Side-chain chemistry at the interface of a minibinder and a DUF3168 protein

The site considered here, on a DUF3168 domain-containing protein from Pedobacter, mixes aromatic rings with acidic side chains across several strands and loops. A binder must therefore shield nonpolar surface from water without stranding the neighbouring charges. The starting design is a helical minibinder of 93 residues. All structures and binding effects are computed; no binder was made or assayed.

Target sequence: MKTAFDIVKDVRGMINVPEVLNYIDGKIYPFVMPSNSSKQNITVSVLSANNDWMQEATVNIRIHSPNINGTLPDLKHYDLISKIICSLTDSQYRDTFHTEVIEPGRLYRDQDGSHVCVVQIDYYSIQNNYKNI

Starting binder: SRRRRRRRLLYELKHMNREELRAEAERLIKEAREALRDDDEDDPEQAEEIKSLKGDIFFVLGRLMQSPEAEAREIAARLAELMVELAEALARR

Each design modifies the running best, initially the starting binder, and its swaps are discarded unless stated otherwise. Swaps are always in the binder, while three-letter names denote target residues unless assigned to the binder.

Design 1. Tyrosine 11 goes to proline and lysine 14 to glutamate. The tyrosine has no lasting contact; the lysine pairs with Asp52 and rests against Trp53. Predicted affinity turns out lower. No reliable binding mode emerges, perhaps because proline disturbs the first helix or glutamate repels Asp52.

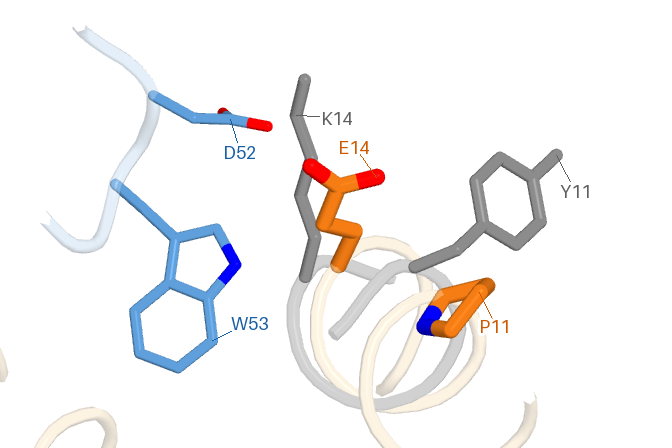
Lysine 14 to glutamate and tyrosine 11 to proline, overlaid on the earlier pose, with old side chains gray, new ones orange, and target residues Asp52 and Trp53 blue. In every panel, a dashed line is a polar contact in that particular model; only those that persist from model to model count as bonds in the text.

Design 2. Arginine 6, which pairs with Glu100 and touches Tyr124, goes to isoleucine; phenylalanine 58, which lies against Tyr93, Phe97, His98 and Ile126, goes to tryptophan. Engagement is predicted to be enhanced, and both swaps are kept. Isoleucine still touches Glu100 and Tyr124, while tryptophan adds Met54, Tyr124, Ser125 and Tyr130. The larger ring may outweigh contacts lost elsewhere with Val101 and Tyr93, although neither swap is assessed alone.

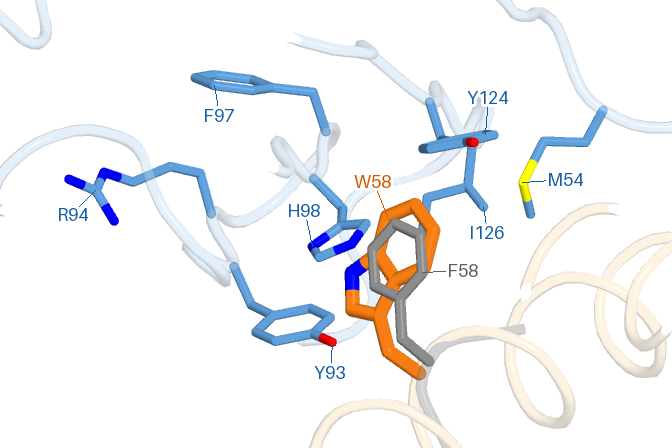
Phenylalanine 58 to tryptophan, among Met54, Tyr93, Phe97, His98, Tyr124 and Ile126.

Design 3. Alanine 76, which grazes Ile133, goes to methionine. Introduced into this binder, the swap severely impairs modelled binding. The complex becomes uncertain, suggesting that this part of the fourth helix lacks room for a long side chain.

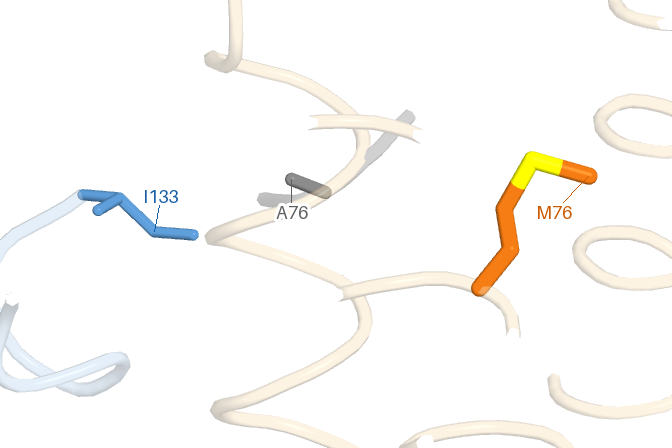
Alanine 76 to methionine, overlaid on the earlier pose beside Ile133.

Design 4. Lysine 54, in marginal contact with Tyr93, goes to leucine. The predicted interaction roughly matches that of the running best. Leucine meets Tyr93 more fully, but the binder's Trp58 loses Tyr130, so gain and loss may cancel.

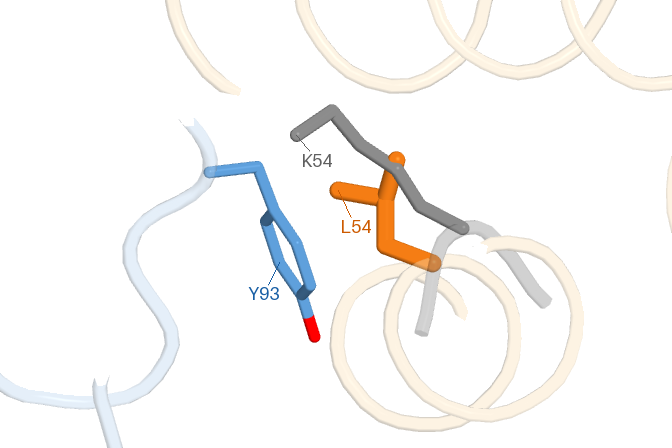
Lysine 54 to leucine, beside Tyr93.

Design 5. Tryptophan 58 goes to leucine, arginine 63 to glutamate and alanine 89 to lysine. The tryptophan covers the aromatic patch around Phe97, the arginine touches Trp53, and the alanine has no regular partner. The swaps greatly weaken predicted binding, leaving no dependable placement. Loss of the broad indole ring is one plausible cause.

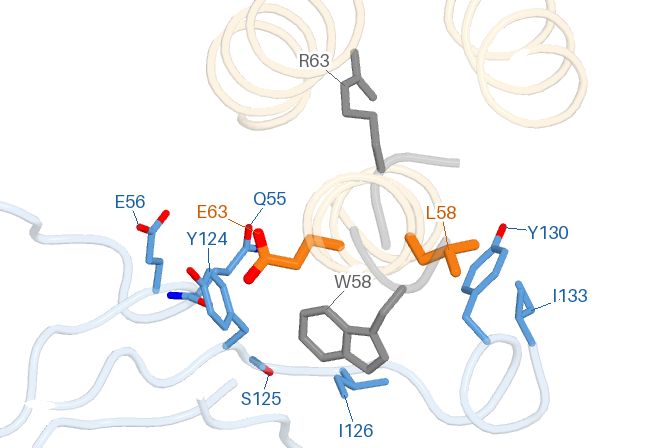
Tryptophan 58 to leucine and arginine 63 to glutamate, with Glu56, Tyr124, Ile126 and Tyr130.

Design 6. Arginine 3, which touches Ile102 and pairs with Asp122, goes to isoleucine; alanine 77, which brushes Ile133, goes to proline. The computed outcome for binding is a steep decline. The interface is unresolved, and either a lost salt bridge or a distorted fourth helix could be responsible.

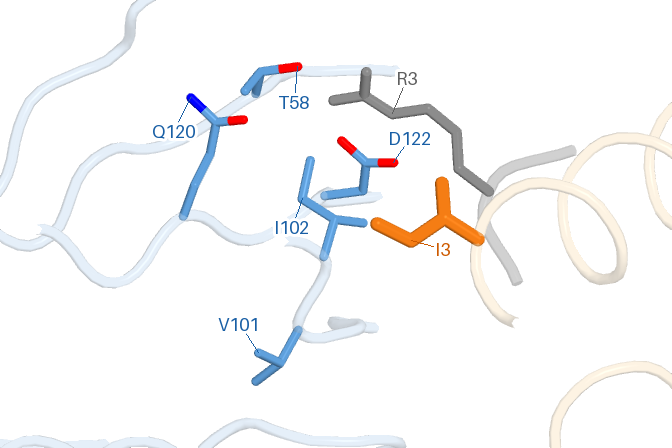
Arginine 3 to isoleucine, overlaid on the earlier pose near Ile102, Gln120 and Asp122.

Design 7. Tryptophan 58, spanning the patch from Tyr93 to Ile126, goes to glutamine. Predicted affinity turns out far lower, with no well-defined complex. This single swap shows that the position matters, probably because a flexible amide cannot cover the surface that an indole does.

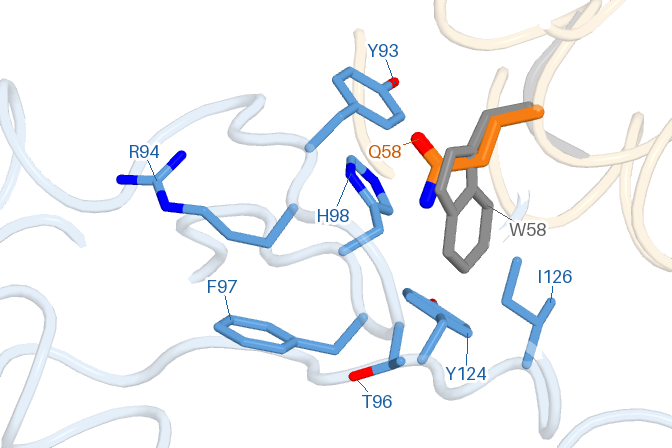
Tryptophan 58 to glutamine, overlaid on the earlier pose among Tyr93, Phe97, His98 and Ile126.

Design 8. Lysine 54, still only grazing Tyr93, goes to glycine. Engagement is expected to be enhanced, and the swap is kept. Glycine also grazes Tyr93, but the binder's Arg3 gains a hydrogen bond to Gln120 and its Lys51 meets Ser91, while a hydrogen bond to Ser91 and contacts with Tyr130 disappear. Since leucine brings no benefit, removing bulk may be what lets the third helix settle.

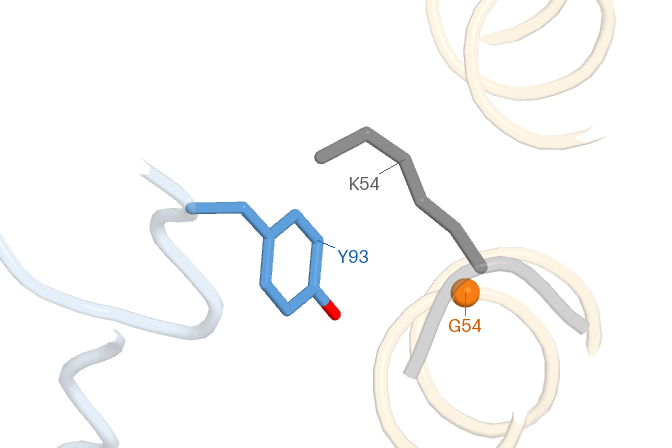
Lysine 54 to glycine, beside Tyr93.

Design 9. Leucine 13, against Trp53, goes to isoleucine, and lysine 51, against Ser91, to tyrosine. Introduced together, they sharply impair modelled binding. The binder cannot be placed reliably; a β-branched residue may suit the first helix poorly, or the ring may crowd Ser91.

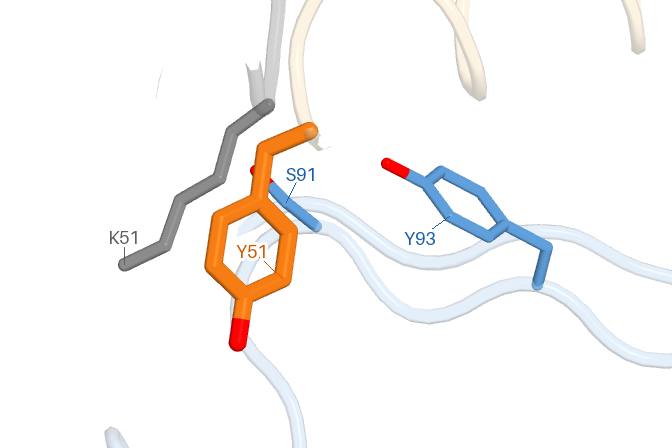
Lysine 51 to tyrosine, near Ser91 and Tyr93.

Design 10. Arginine 3, which contacts Ile102, Gln120 and Asp122, goes to asparagine. The predicted interaction is weaker than that of the running best. Asparagine retains Ile102 but loses the hydrogen bond to Gln120 and the salt bridge to Asp122, probably because it is short and neutral. Some packing against Glu100 and Met54 also lapses.

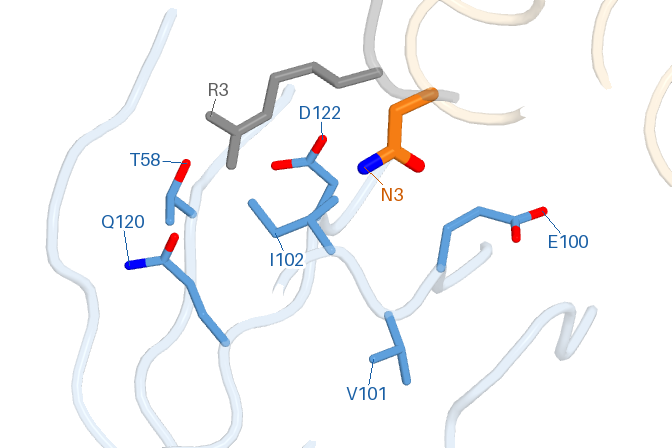
Arginine 3 to asparagine, near Ile102, Gln120 and Asp122.

Design 11. Methionine 65, now without a persistent contact, goes to leucine. The swap has essentially no effect on predicted binding. Leucine only skims Ile126 and Tyr130, consistent with a conservative exchange at the interface's edge.

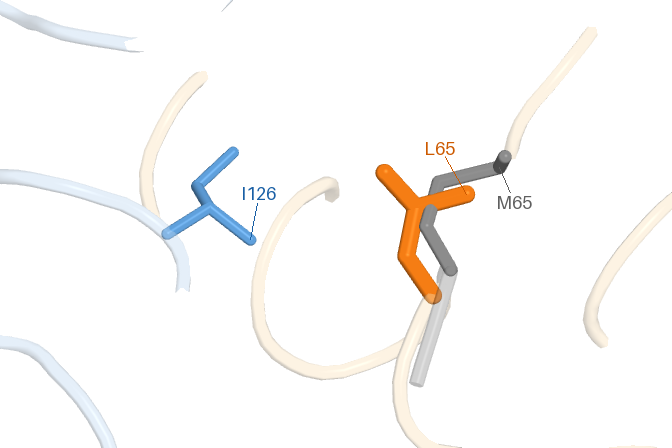
Methionine 65 to leucine, beside Ile126.

Design 12. Phenylalanine 59, against Met54, His98 and Tyr124, goes to histidine; serine 67, in a loop touching Ile133, goes to valine. The computed outcome is a large decline in binding, with no clear bound geometry. Histidine may be too polar for these neighbours, or valine may strain the loop.

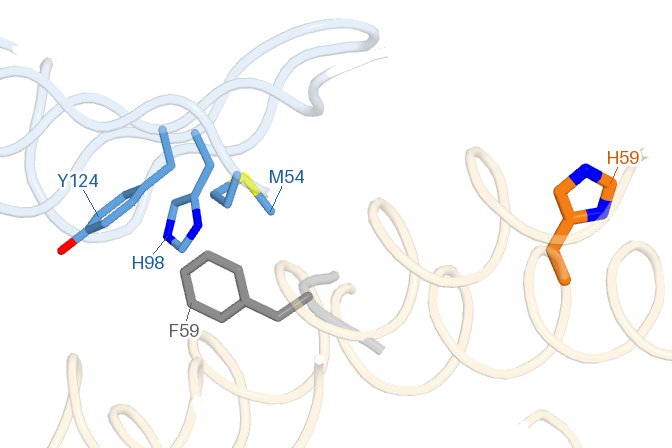
Phenylalanine 59 to histidine, overlaid on the earlier pose among Met54, His98 and Tyr124.

Design 13. Arginine 7 goes to lysine, leucine 21 to phenylalanine and lysine 51 to methionine. The originals respectively pair with Glu56, brush Ile133 and touch Ser91. Predicted affinity turns out much lower. No trustworthy complex results, and the contacts do not single out a cause.

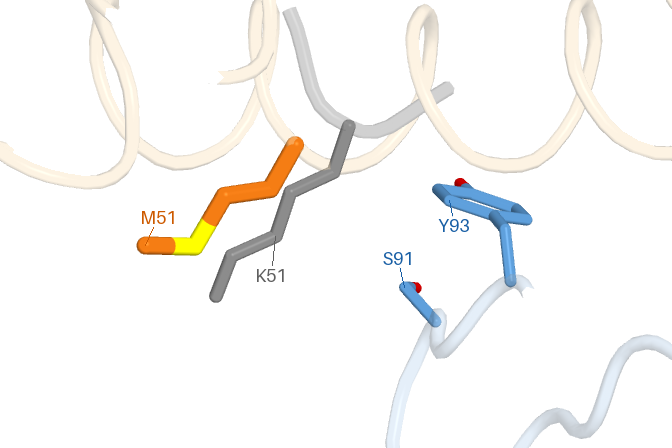
Lysine 51 to methionine, overlaid on the earlier pose near Ser91 and Tyr93.

Design 14. Arginine 3, which engages Ile102, Gln120 and Asp122, goes to serine; arginine 63, against Trp53, goes to leucine. Engagement is expected to be badly impaired, and the binder's position is uncertain. Serine, like asparagine, cannot form the salt bridge, although the second swap may contribute too.

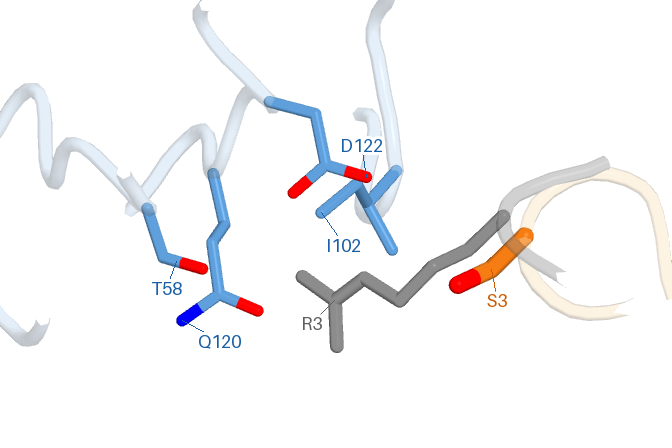
Arginine 3 to serine, near Thr58, Ile102, Gln120 and Asp122.

Design 15. Arginine 7, paired with Glu56, goes to asparagine, and methionine 83, against Tyr93, to tryptophan. In this binder, the swaps heavily impair modelled binding. No convincing arrangement remains, possibly through loss of the charge pair or crowding at Tyr93.

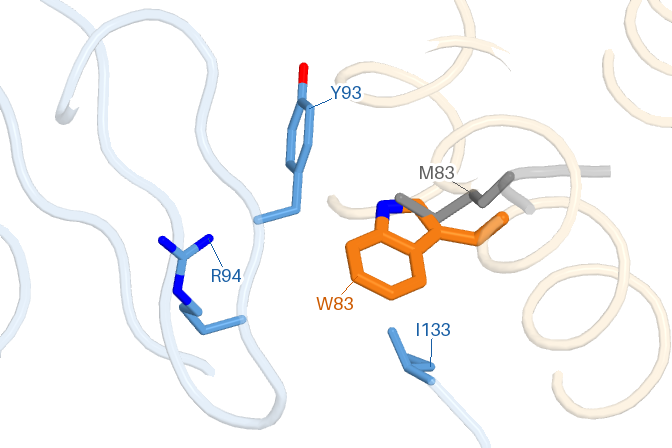
Methionine 83 to tryptophan, with Tyr93, Arg94 and Ile133.

Design 16. Arginine 2 goes to asparagine, lysine 14 to arginine and arginine 63 to methionine. Of the originals, the first pairs with Asp90 and Glu100, the second with Asp52, and the last two touch Trp53. The predicted interaction is far weaker than that of the running best, and its geometry is unresolved. Removing two salt bridges at position 2 is a plausible but unisolated cause.

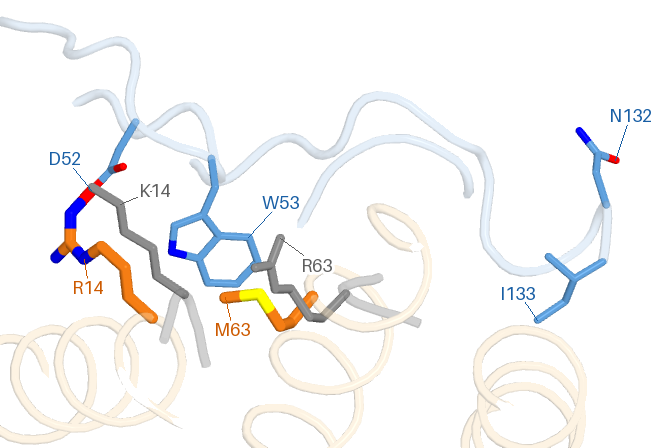
Lysine 14 to arginine and arginine 63 to methionine, with Asp52, Trp53 and Ile133.

Design 17. Leucine 61 goes to arginine, arginine 73 to glutamine and alanine 87 to asparagine; none of the originals contacts the target consistently. The swaps greatly improve predicted binding and are kept. The new arginine forms a salt bridge with Asp95 and a hydrogen bond to its backbone, the asparagine brushes Tyr93, and the glutamine finds no regular partner. The binder's Arg18 gains a hydrogen bond to the backbone of Ile133, while its Arg3 loses Gln120. Pairing with Asp95 is the likeliest explanation, though the three swaps cannot be separated.

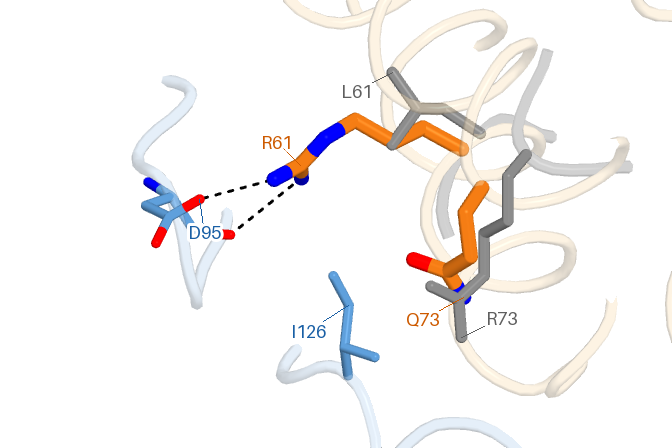
Leucine 61 to arginine and arginine 73 to glutamine, with Asp95 and Ile126.

Design 17 is the best overall, with a confidently modelled interface and predicted binding far above the start. This binder has acquired Ile6, Gly54, Trp58, Arg61, Gln73 and Asn87.

Final binder: SRRRRIRRLLYELKHMNREELRAEAERLIKEAREALRDDDEDDPEQAEEIKSLGGDIWFVRGRLMQSPEAEAQEIAARLAELMVELNEALARR

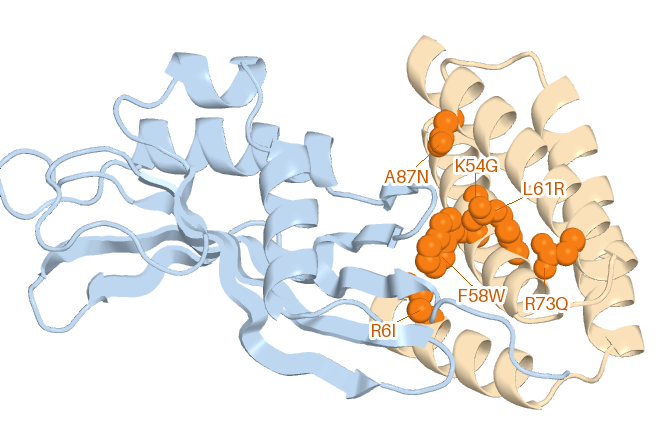
The final complex, with the target pale blue, the binder pale orange and side chains that differ from the start as orange spheres.

For this target, the predictions favour a nonpolar centre bordered by positive charge. On the third helix, the binder's Trp58 and Phe59 supply broad rings to the surface around Met54, Tyr93, His98 and Tyr124, with glycine preferred nearby at position 54. On the first helix, aliphatic side chains at positions 6, 10 and 13 together cover Tyr124 and Trp53. Long basic side chains meet the surrounding acids: binder position 2 pairs with Asp90 and Glu100, 3 with Asp122, 14 with Asp52, and 61 with Asp95. Position 65 accepts either methionine or leucine.

The clearest predicted liabilities in the binder are glutamine at 58, asparagine at 3 and methionine at 76. Evidence from combined swaps, which is less certain, also argues against proline within helices, a more polar ring at 59, and replacement of the binder's Arg7, Lys14, Lys51 or Arg63.